Biochemist: The target, UPF0102 protein D6850_00035 from Roseovarius, ends in a phenylalanine, an aromatic ring on a loop at the edge of the binding site. How does our minibinder meet this protein?

Target: MMTMVLLDPVDGRRAPPVARRARGRRAYNSGLAAEERAVALYTAAGLRLLERRWRGASGEIDLILADGDEIVFAEVKQARTHDAAIASLRPEQMRRIHAAGSEYLERCPNGQLSEVRFDLAVVDGAGRCDIMEGAFSHF

Starting binder: MEIIVRVYKFDKSYYLFIYKNKKKKSDLLQIYKIFIEDGKLEAKQLWKSGEGPSEKDVKEFISKYSDIIIKLMKELE

Here is the predicted structure of the unmutated complex.
């Protein structure tokens, strides 16, 4: 028999197209453009970018950001649709990001006691970015 | 088994994320696309890990708690 804990629902954050294009100048559909779209959305929301494509011994993390005292590790997926991006998730990738995130925390003031969150940022074929906050977090 | 459940709205679609509850060690188990068709809550599996409940068990769960899940979806409208 399954029992459940119900978390509050999450509305994915969507980048405003005009403001991002005017700021970015690099609005093109590539892996770099997808990461830049996600960075723009995060920074507009008040987060501070710490690293891009950070490589630890355990793997690579697409984006690392600070939301106040919270460290945010984000995977950026580019696909034609949100369904395709979600379907492409791999448990091994999640384990690598978690391990690499733990490795990164050694350089943070609070170390392994840091507040952390693991996000999925999806960039679709039209270049729209949506963020599923906490999609890979430990609860 | 105790699970953690969260509804996400992403663009105009809704998704149900299912985690194994391990108290601060939860693992993502399955993701469903959810939608209302003919007044009923429907679910299509998009992703699963190598462990966790069967798709049948999850769909029975979704049916059992459909009113609550629909209420969460409407909070995001």
């Amino acid at each position: 028999m399954m029992t459940m804990v119900l978390l509050d629902p999450v509305d994915g954050r969507r980048a405003p197209p005009v403001a991002r294009r005017a700021r970015g100048r690099r609005a093109y559909n590539s892996g770099l453009a997808a990461e830049e779209r996600a960075v723009a959305l995060y920074t507009a929301a008040g987060l501070r970018l710490l690293e891009r494509r950070w490589r630890g011994a355990s793997g690579e993390i697409d984006l690392i950001l600070a939301d106040g005292d919270e460290i945010v590790f984000a995977e950026v997926k580019q696909a034609r649709t949100h369904d395709a991006a979600i379907a492409s998730l791999r448990p091994e990738q999640m384990r690598r990001i978690h391990a690499a995130g733990s490795e990164y925390l050694e350089r943070c003031p609070n170390g392994q006691l840091s507040e952390v969150r693991f996000d999925l940022a999806v960039v679709d074929g039209a270049g729209r970015c949506d963020i599923m906050e906490g999609a890979f977090s430990h609860f | 088994m105790e699970i953690i459940v969260r509804v996400y709205k992403f663009d105009k679609s809704y998704y149900l994320f299912i985690y194994k509850n391990k108290k601060k060690k939860s693992d993502l188990l399955q993701i469903y696309k959810i939608f209302i068709e003919d007044g009923k809550l429907e679910a299509k599996q998009l992703w699963k890990s190598g462990e966790g409940p069967s798709e049948k068990d999850v769909k029975e769960f979704i049916s059992k708690y459909s009113d609550i899940i629909i209420k969460l979806m409407k909070e995001l409208e």

Structural biologist: A binder loop lies beside that ring, F139. The binder's first strand pairs with the target's N-terminal segment, and its sheet covers the surface around target I86 and M132. All structures and binding effects here come from computation, not measurement.

Biochemist: The starting design is our running best. What happens with Y8D in the first strand, S26K in a loop and K48D in the fourth strand?

Structural biologist: Predicted binding is weaker. Binder Y8 rests against target V10 and M132 and hydrogen-bonds to the backbone of E133 and A135, while aspartate finds no steady partner. Binder position 26 loses its hydrogen bonds to target H138 and F139, and D48 only grazes target P91. The blame can't be divided yet.

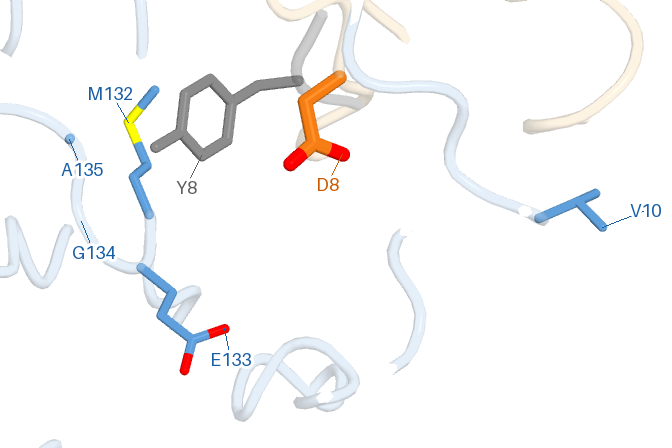
Y8D near target V10, M132, E133 and A135, with the old side chain gray, the new one orange and the target blue. Only one of the repeated predictions is pictured each time, with dashes for its possible hydrogen bonds; the text goes by what most predictions agree on, which may be fewer bonds.

Biochemist: And Y8D alone?

Structural biologist: It is predicted to destabilize the complex greatly. The aspartate forms a salt bridge with target R20, but the tyrosine's contacts vanish, as does binder V7's backbone pairing with target V10. One charge pair apparently can't replace a long side chain that both packs and donates hydrogen bonds.

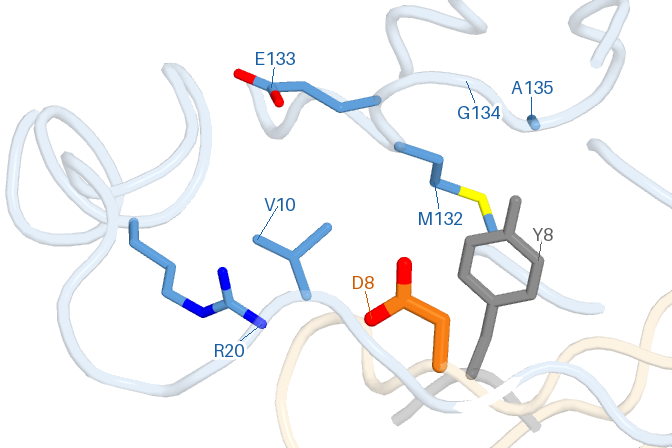
Y8D with target V10, R20, M132, E133 and A135.

Biochemist: What about M1T, Y8I and K9H, all in the first strand?

Structural biologist: Predicted binding is far weaker. Originally, binder M1 and K9 pair with the target's backbone, with Y8 anchored alongside. The variant can't be placed reliably, so there are no new contacts to interpret.

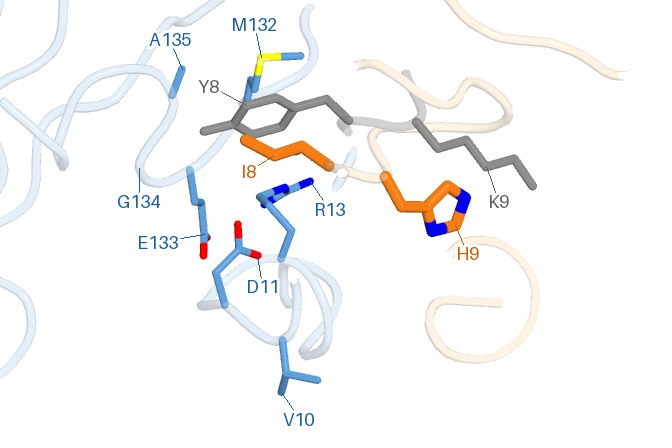
Y8I and K9H near target V10, D11 and M132.

Biochemist: V5A, midway along that strand?

Structural biologist: It is predicted to be tolerated, without gain. Alanine loses valine's contact with target L6 but keeps M4 and the backbone bonds to target V5 and L7. The backbone probably does most of the work here.

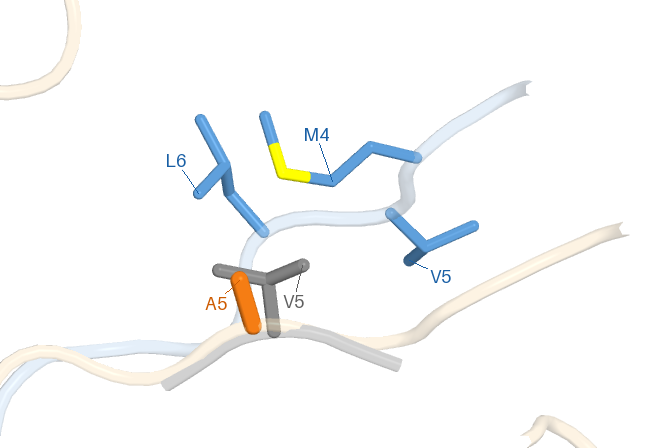
V5A beside target M4, V5 and L6.

Biochemist: D11S, in the loop that follows?

Structural biologist: Predicted binding hardly changes. The aspartate's salt bridge with target R14 becomes a glancing serine contact, so that charge pair seems dispensable.

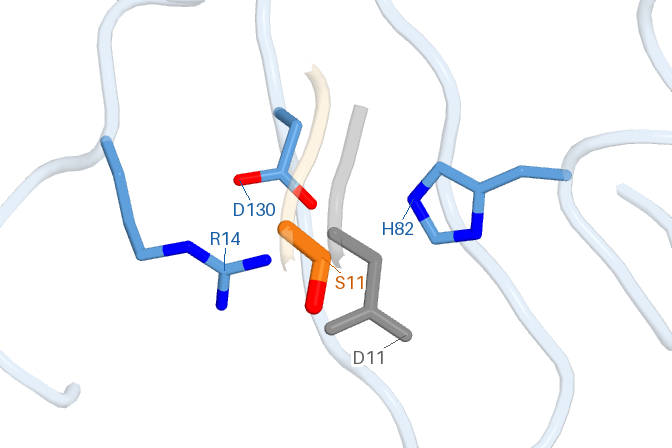
D11S near target R14, H82 and D130.

Biochemist: Suppose we combine Y8R and F10L with W47R in the fourth strand.

Structural biologist: The set is predicted to be tolerated, though the running best stays. Binder R8 retains target M132 and hydrogen-bonds to the backbone of G134, partly echoing tyrosine. Binder L10 keeps phenylalanine's partners and adds target I86, V122 and I131. Binder R47 still bonds to target L89's backbone but leaves P91 and M94. Gains and losses may cancel.

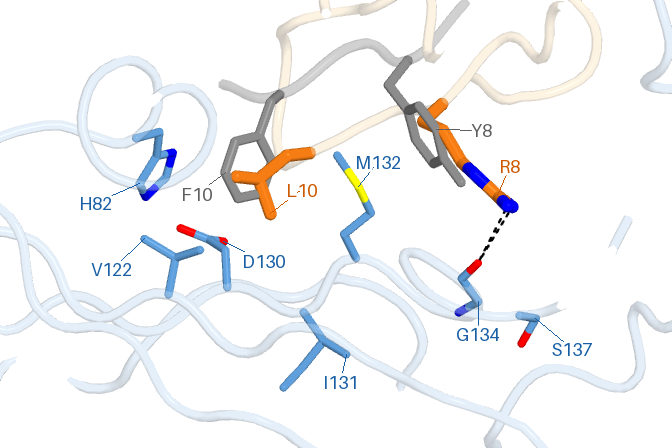
F10L and Y8R among target H82, V122, D130, M132 and G134.

Biochemist: What of the loop edits K25G and S26K, together with W47F?

Structural biologist: Predicted binding is stronger, and this becomes the running best. Binder F47 covers target L89, P91 and M94 as tryptophan did, without the hydrogen bond, suggesting that nonpolar cover suffices. Binder G25 gives up faint contacts, and K26 only brushes target F139. Meanwhile, binder L29 reaches F139, Y19 shifts to target H138, and S49 meets target P91. No single edit can take the credit.

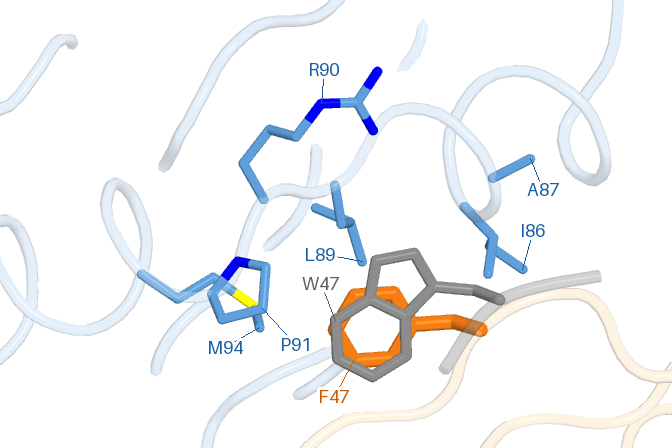
W47F against target L89, P91 and M94.

Biochemist: From there, V7N in the first strand, I31P in the third and P53I in a loop?

Structural biologist: They are predicted to be very damaging. Binder N7 keeps its backbone pairing but loses valine's contact with target P9, and I53 leaves target M2 and M4. Binder P31 still touches target I86, although proline lacks the backbone NH that a sheet uses. Any of them could contribute.

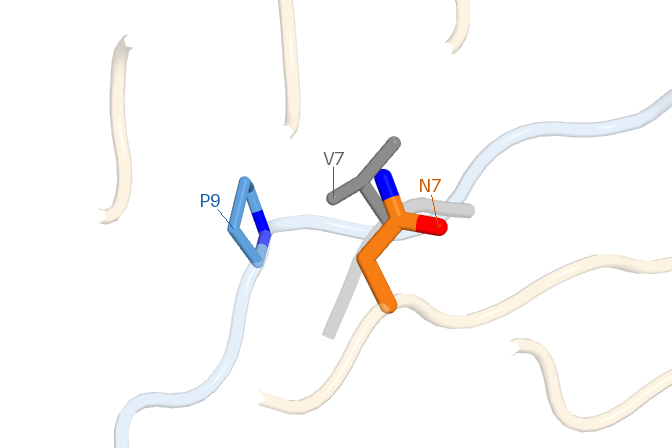
V7N beside target P9.

Biochemist: V7H by itself?

Structural biologist: That is predicted to destabilize the complex. Histidine touches target L6 and P9 and bonds to L7's backbone, but the pairing of binder positions 7 and 9 with target V10 disappears. Valine, which favors strands, may hold this stretch in better alignment.

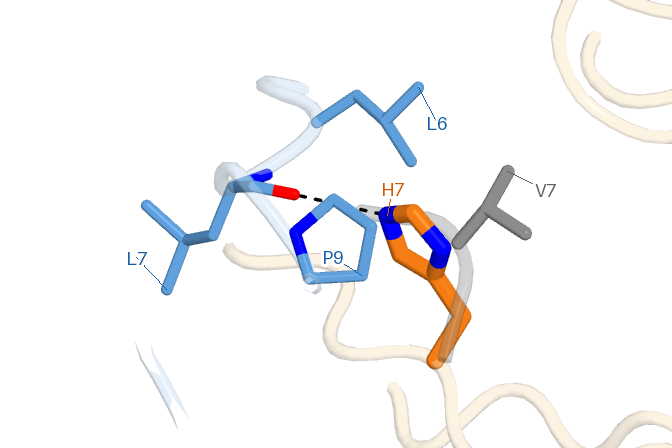
V7H among target L6, L7 and P9.

Biochemist: L46F, in the fourth strand?

Structural biologist: Predicted binding is much weaker. The ring keeps leucine's partners, target D83 and I86, and adds A87. Those contacts don't explain the drop, though the ring may be too bulky against this helix.

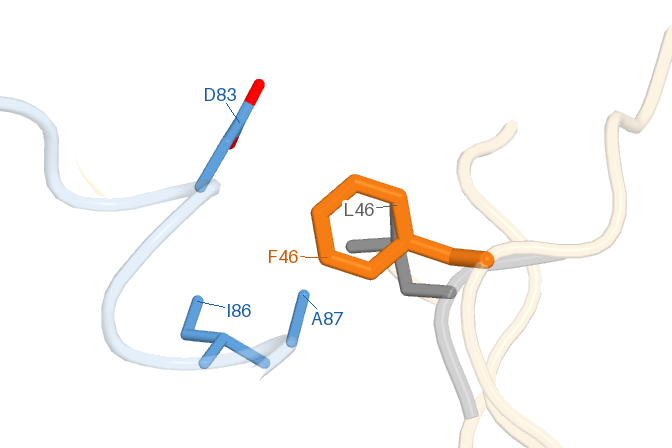
L46F against target D83, I86 and A87.

Biochemist: And K33Y, in the third?

Structural biologist: The edit is predicted to be severely damaging. Binder K33 lies along target D83 and forms a salt bridge with it, which neutral tyrosine can't do. That loss is a plausible cause, but the variant's placement is too uncertain to confirm it.

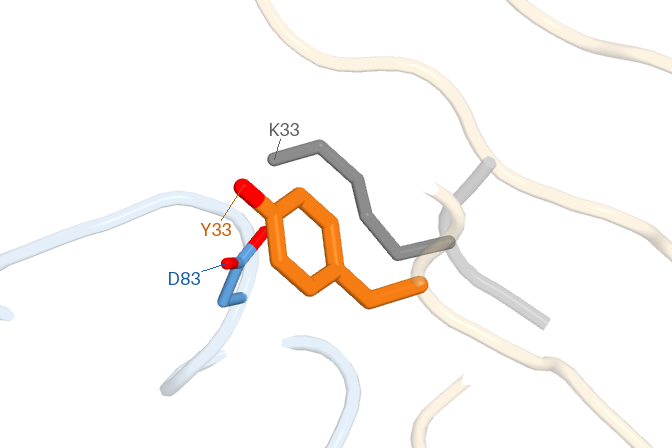
K33Y near target D83.

Biochemist: What if K26S restores the original loop residue?

Structural biologist: Predicted binding becomes far weaker. Serine actually sits more closely against target F139 than lysine does, but binder Y19 loses target H138, L29 loses F139, and F47 loses M94. Lysine thus matters in this background, perhaps by influencing how its neighbors sit.

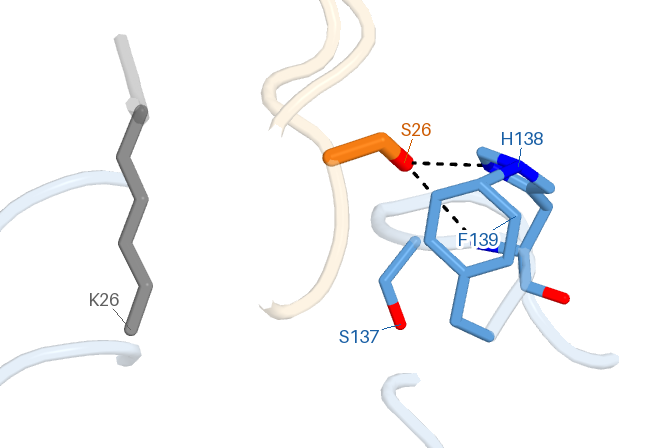
K26S near target S137, H138 and F139, with the old binder laid onto the new pose.

Biochemist: I4L, in the first strand?

Structural biologist: Predicted binding is essentially unchanged. Both isomers lie against target L7, so we keep isoleucine.

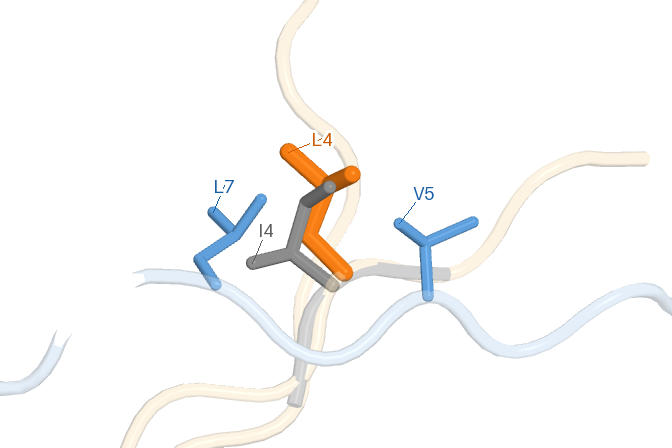
I4L beside target V5 and L7.

Biochemist: How does F10L fare alone?

Structural biologist: It is predicted to stabilize the complex, giving a new running best. In the preceding design, binder F10 touches target G12 and M132, whereas leucine settles against H82, D130 and M132. The starting phenylalanine reached those residues too, so the advantage may lie in a better fit for the smaller, flexible side chain.

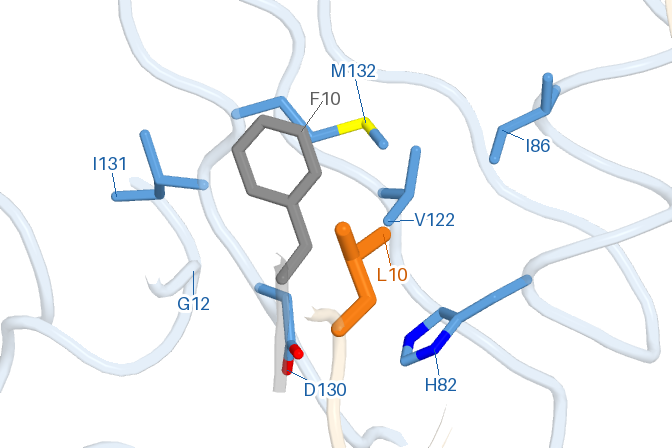
F10L among target G12, H82, D130 and M132.

Biochemist: Does I4L behave differently with L10 in place?

Structural biologist: No, it is again predicted to be neutral. Leucine keeps target L7 and H138 and adds V5, to no evident benefit. Isoleucine stays.

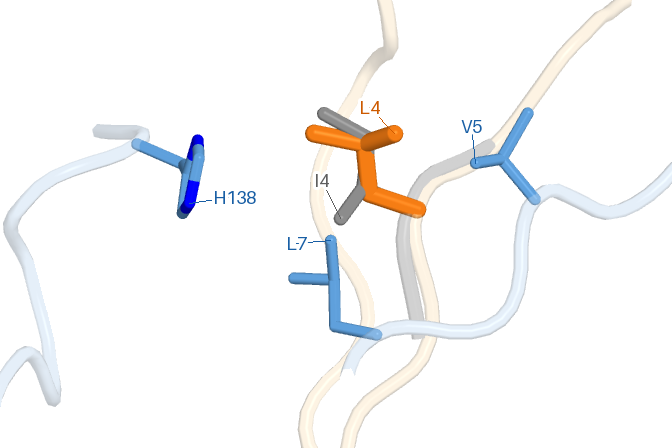
I4L with target V5, L7 and H138.

Biochemist: What about Y8F, with Y19F in the second strand and D27E in a loop?

Structural biologist: Together they are predicted to destabilize the complex severely. Binder F8 and F19 keep some packing, but without hydroxyls they lose their hydrogen bonds to the target backbone at E133 and A135. Binder E27 also gives up aspartate's salt bridge with target R95 and its contact with F139. These polar links probably matter, though their effects can't be separated.

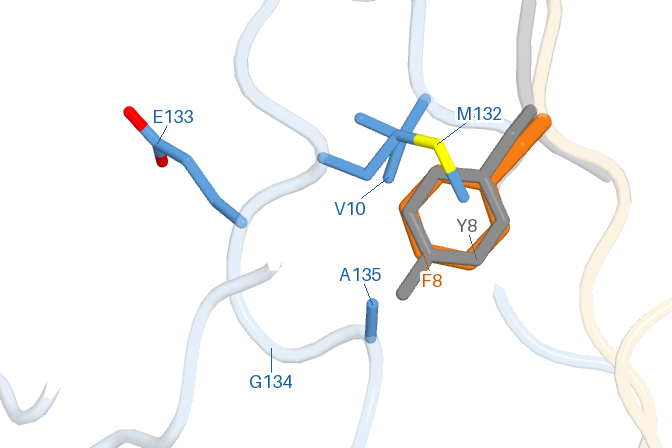
Y8F near target V10, M132, E133 and A135.

Biochemist: N21V, in the loop after the second strand?

Structural biologist: Predicted binding stays about level. Asparagine only skims target V5, and valine makes no lasting contact.

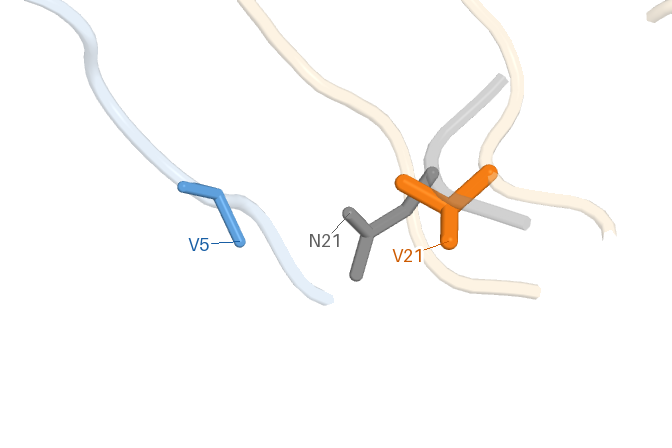
N21V near target V5.

Biochemist: And N21I?

Structural biologist: It is predicted to be tolerated, with no advantage. Isoleucine brushes target V5 much as asparagine does, while binder E2 loses its contact there. Position 21 seems too peripheral for added hydrophobicity to help.

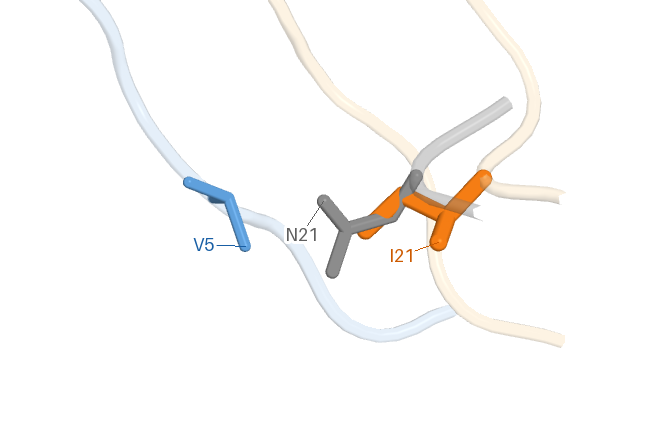
N21I near target V5.

Biochemist: Which design comes out best overall?

Structural biologist: The one carrying F10L, K25G, S26K and W47F. Its predicted binding is stronger than the starting design's, and its interface is modelled with confidence.

Final binder: MEIIVRVYKLDKSYYLFIYKNKKKGKDLLQIYKIFIEDGKLEAKQLFKSGEGPSEKDVKEFISKYSDIIIKLMKELE

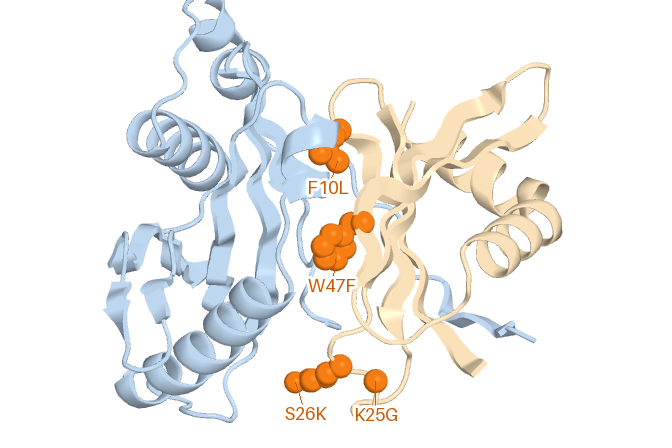
The whole final complex, with the target pale blue, the binder pale orange and the side chains that differ from the start as orange spheres.

Biochemist: So what does this target want from a binder?

Structural biologist: The predictions favor a first strand paired with the target's N-terminal backbone, with valine at binder position 7. Binder position 8 does well with a long side chain that lies against target M132 and donates a hydrogen bond to the nearby backbone. Tyrosine does this, and arginine is tolerated in combination. At binder position 10, leucine is favored between target H82, D130 and M132.

Around target D83 and I86, the predictions favor binder K33 for its positive charge and L46 for its modest, nonpolar bulk. They also favor binder K26 near target F139. On evidence from combined edits only, they support binder F47 over target L89, P91 and M94, Y19 bonded to target A135, and D27 paired with target R95.

Binder positions 4, 5, 11 and 21 accept the edits tried without predicted gain. The predictions argue against aspartate at binder position 8, histidine at 7, tyrosine at 33, phenylalanine at 46 and a return to serine at 26. They also caution against proline within the sheet or stripping both tyrosine hydroxyls at 8 and 19, though those edits appear only in combinations.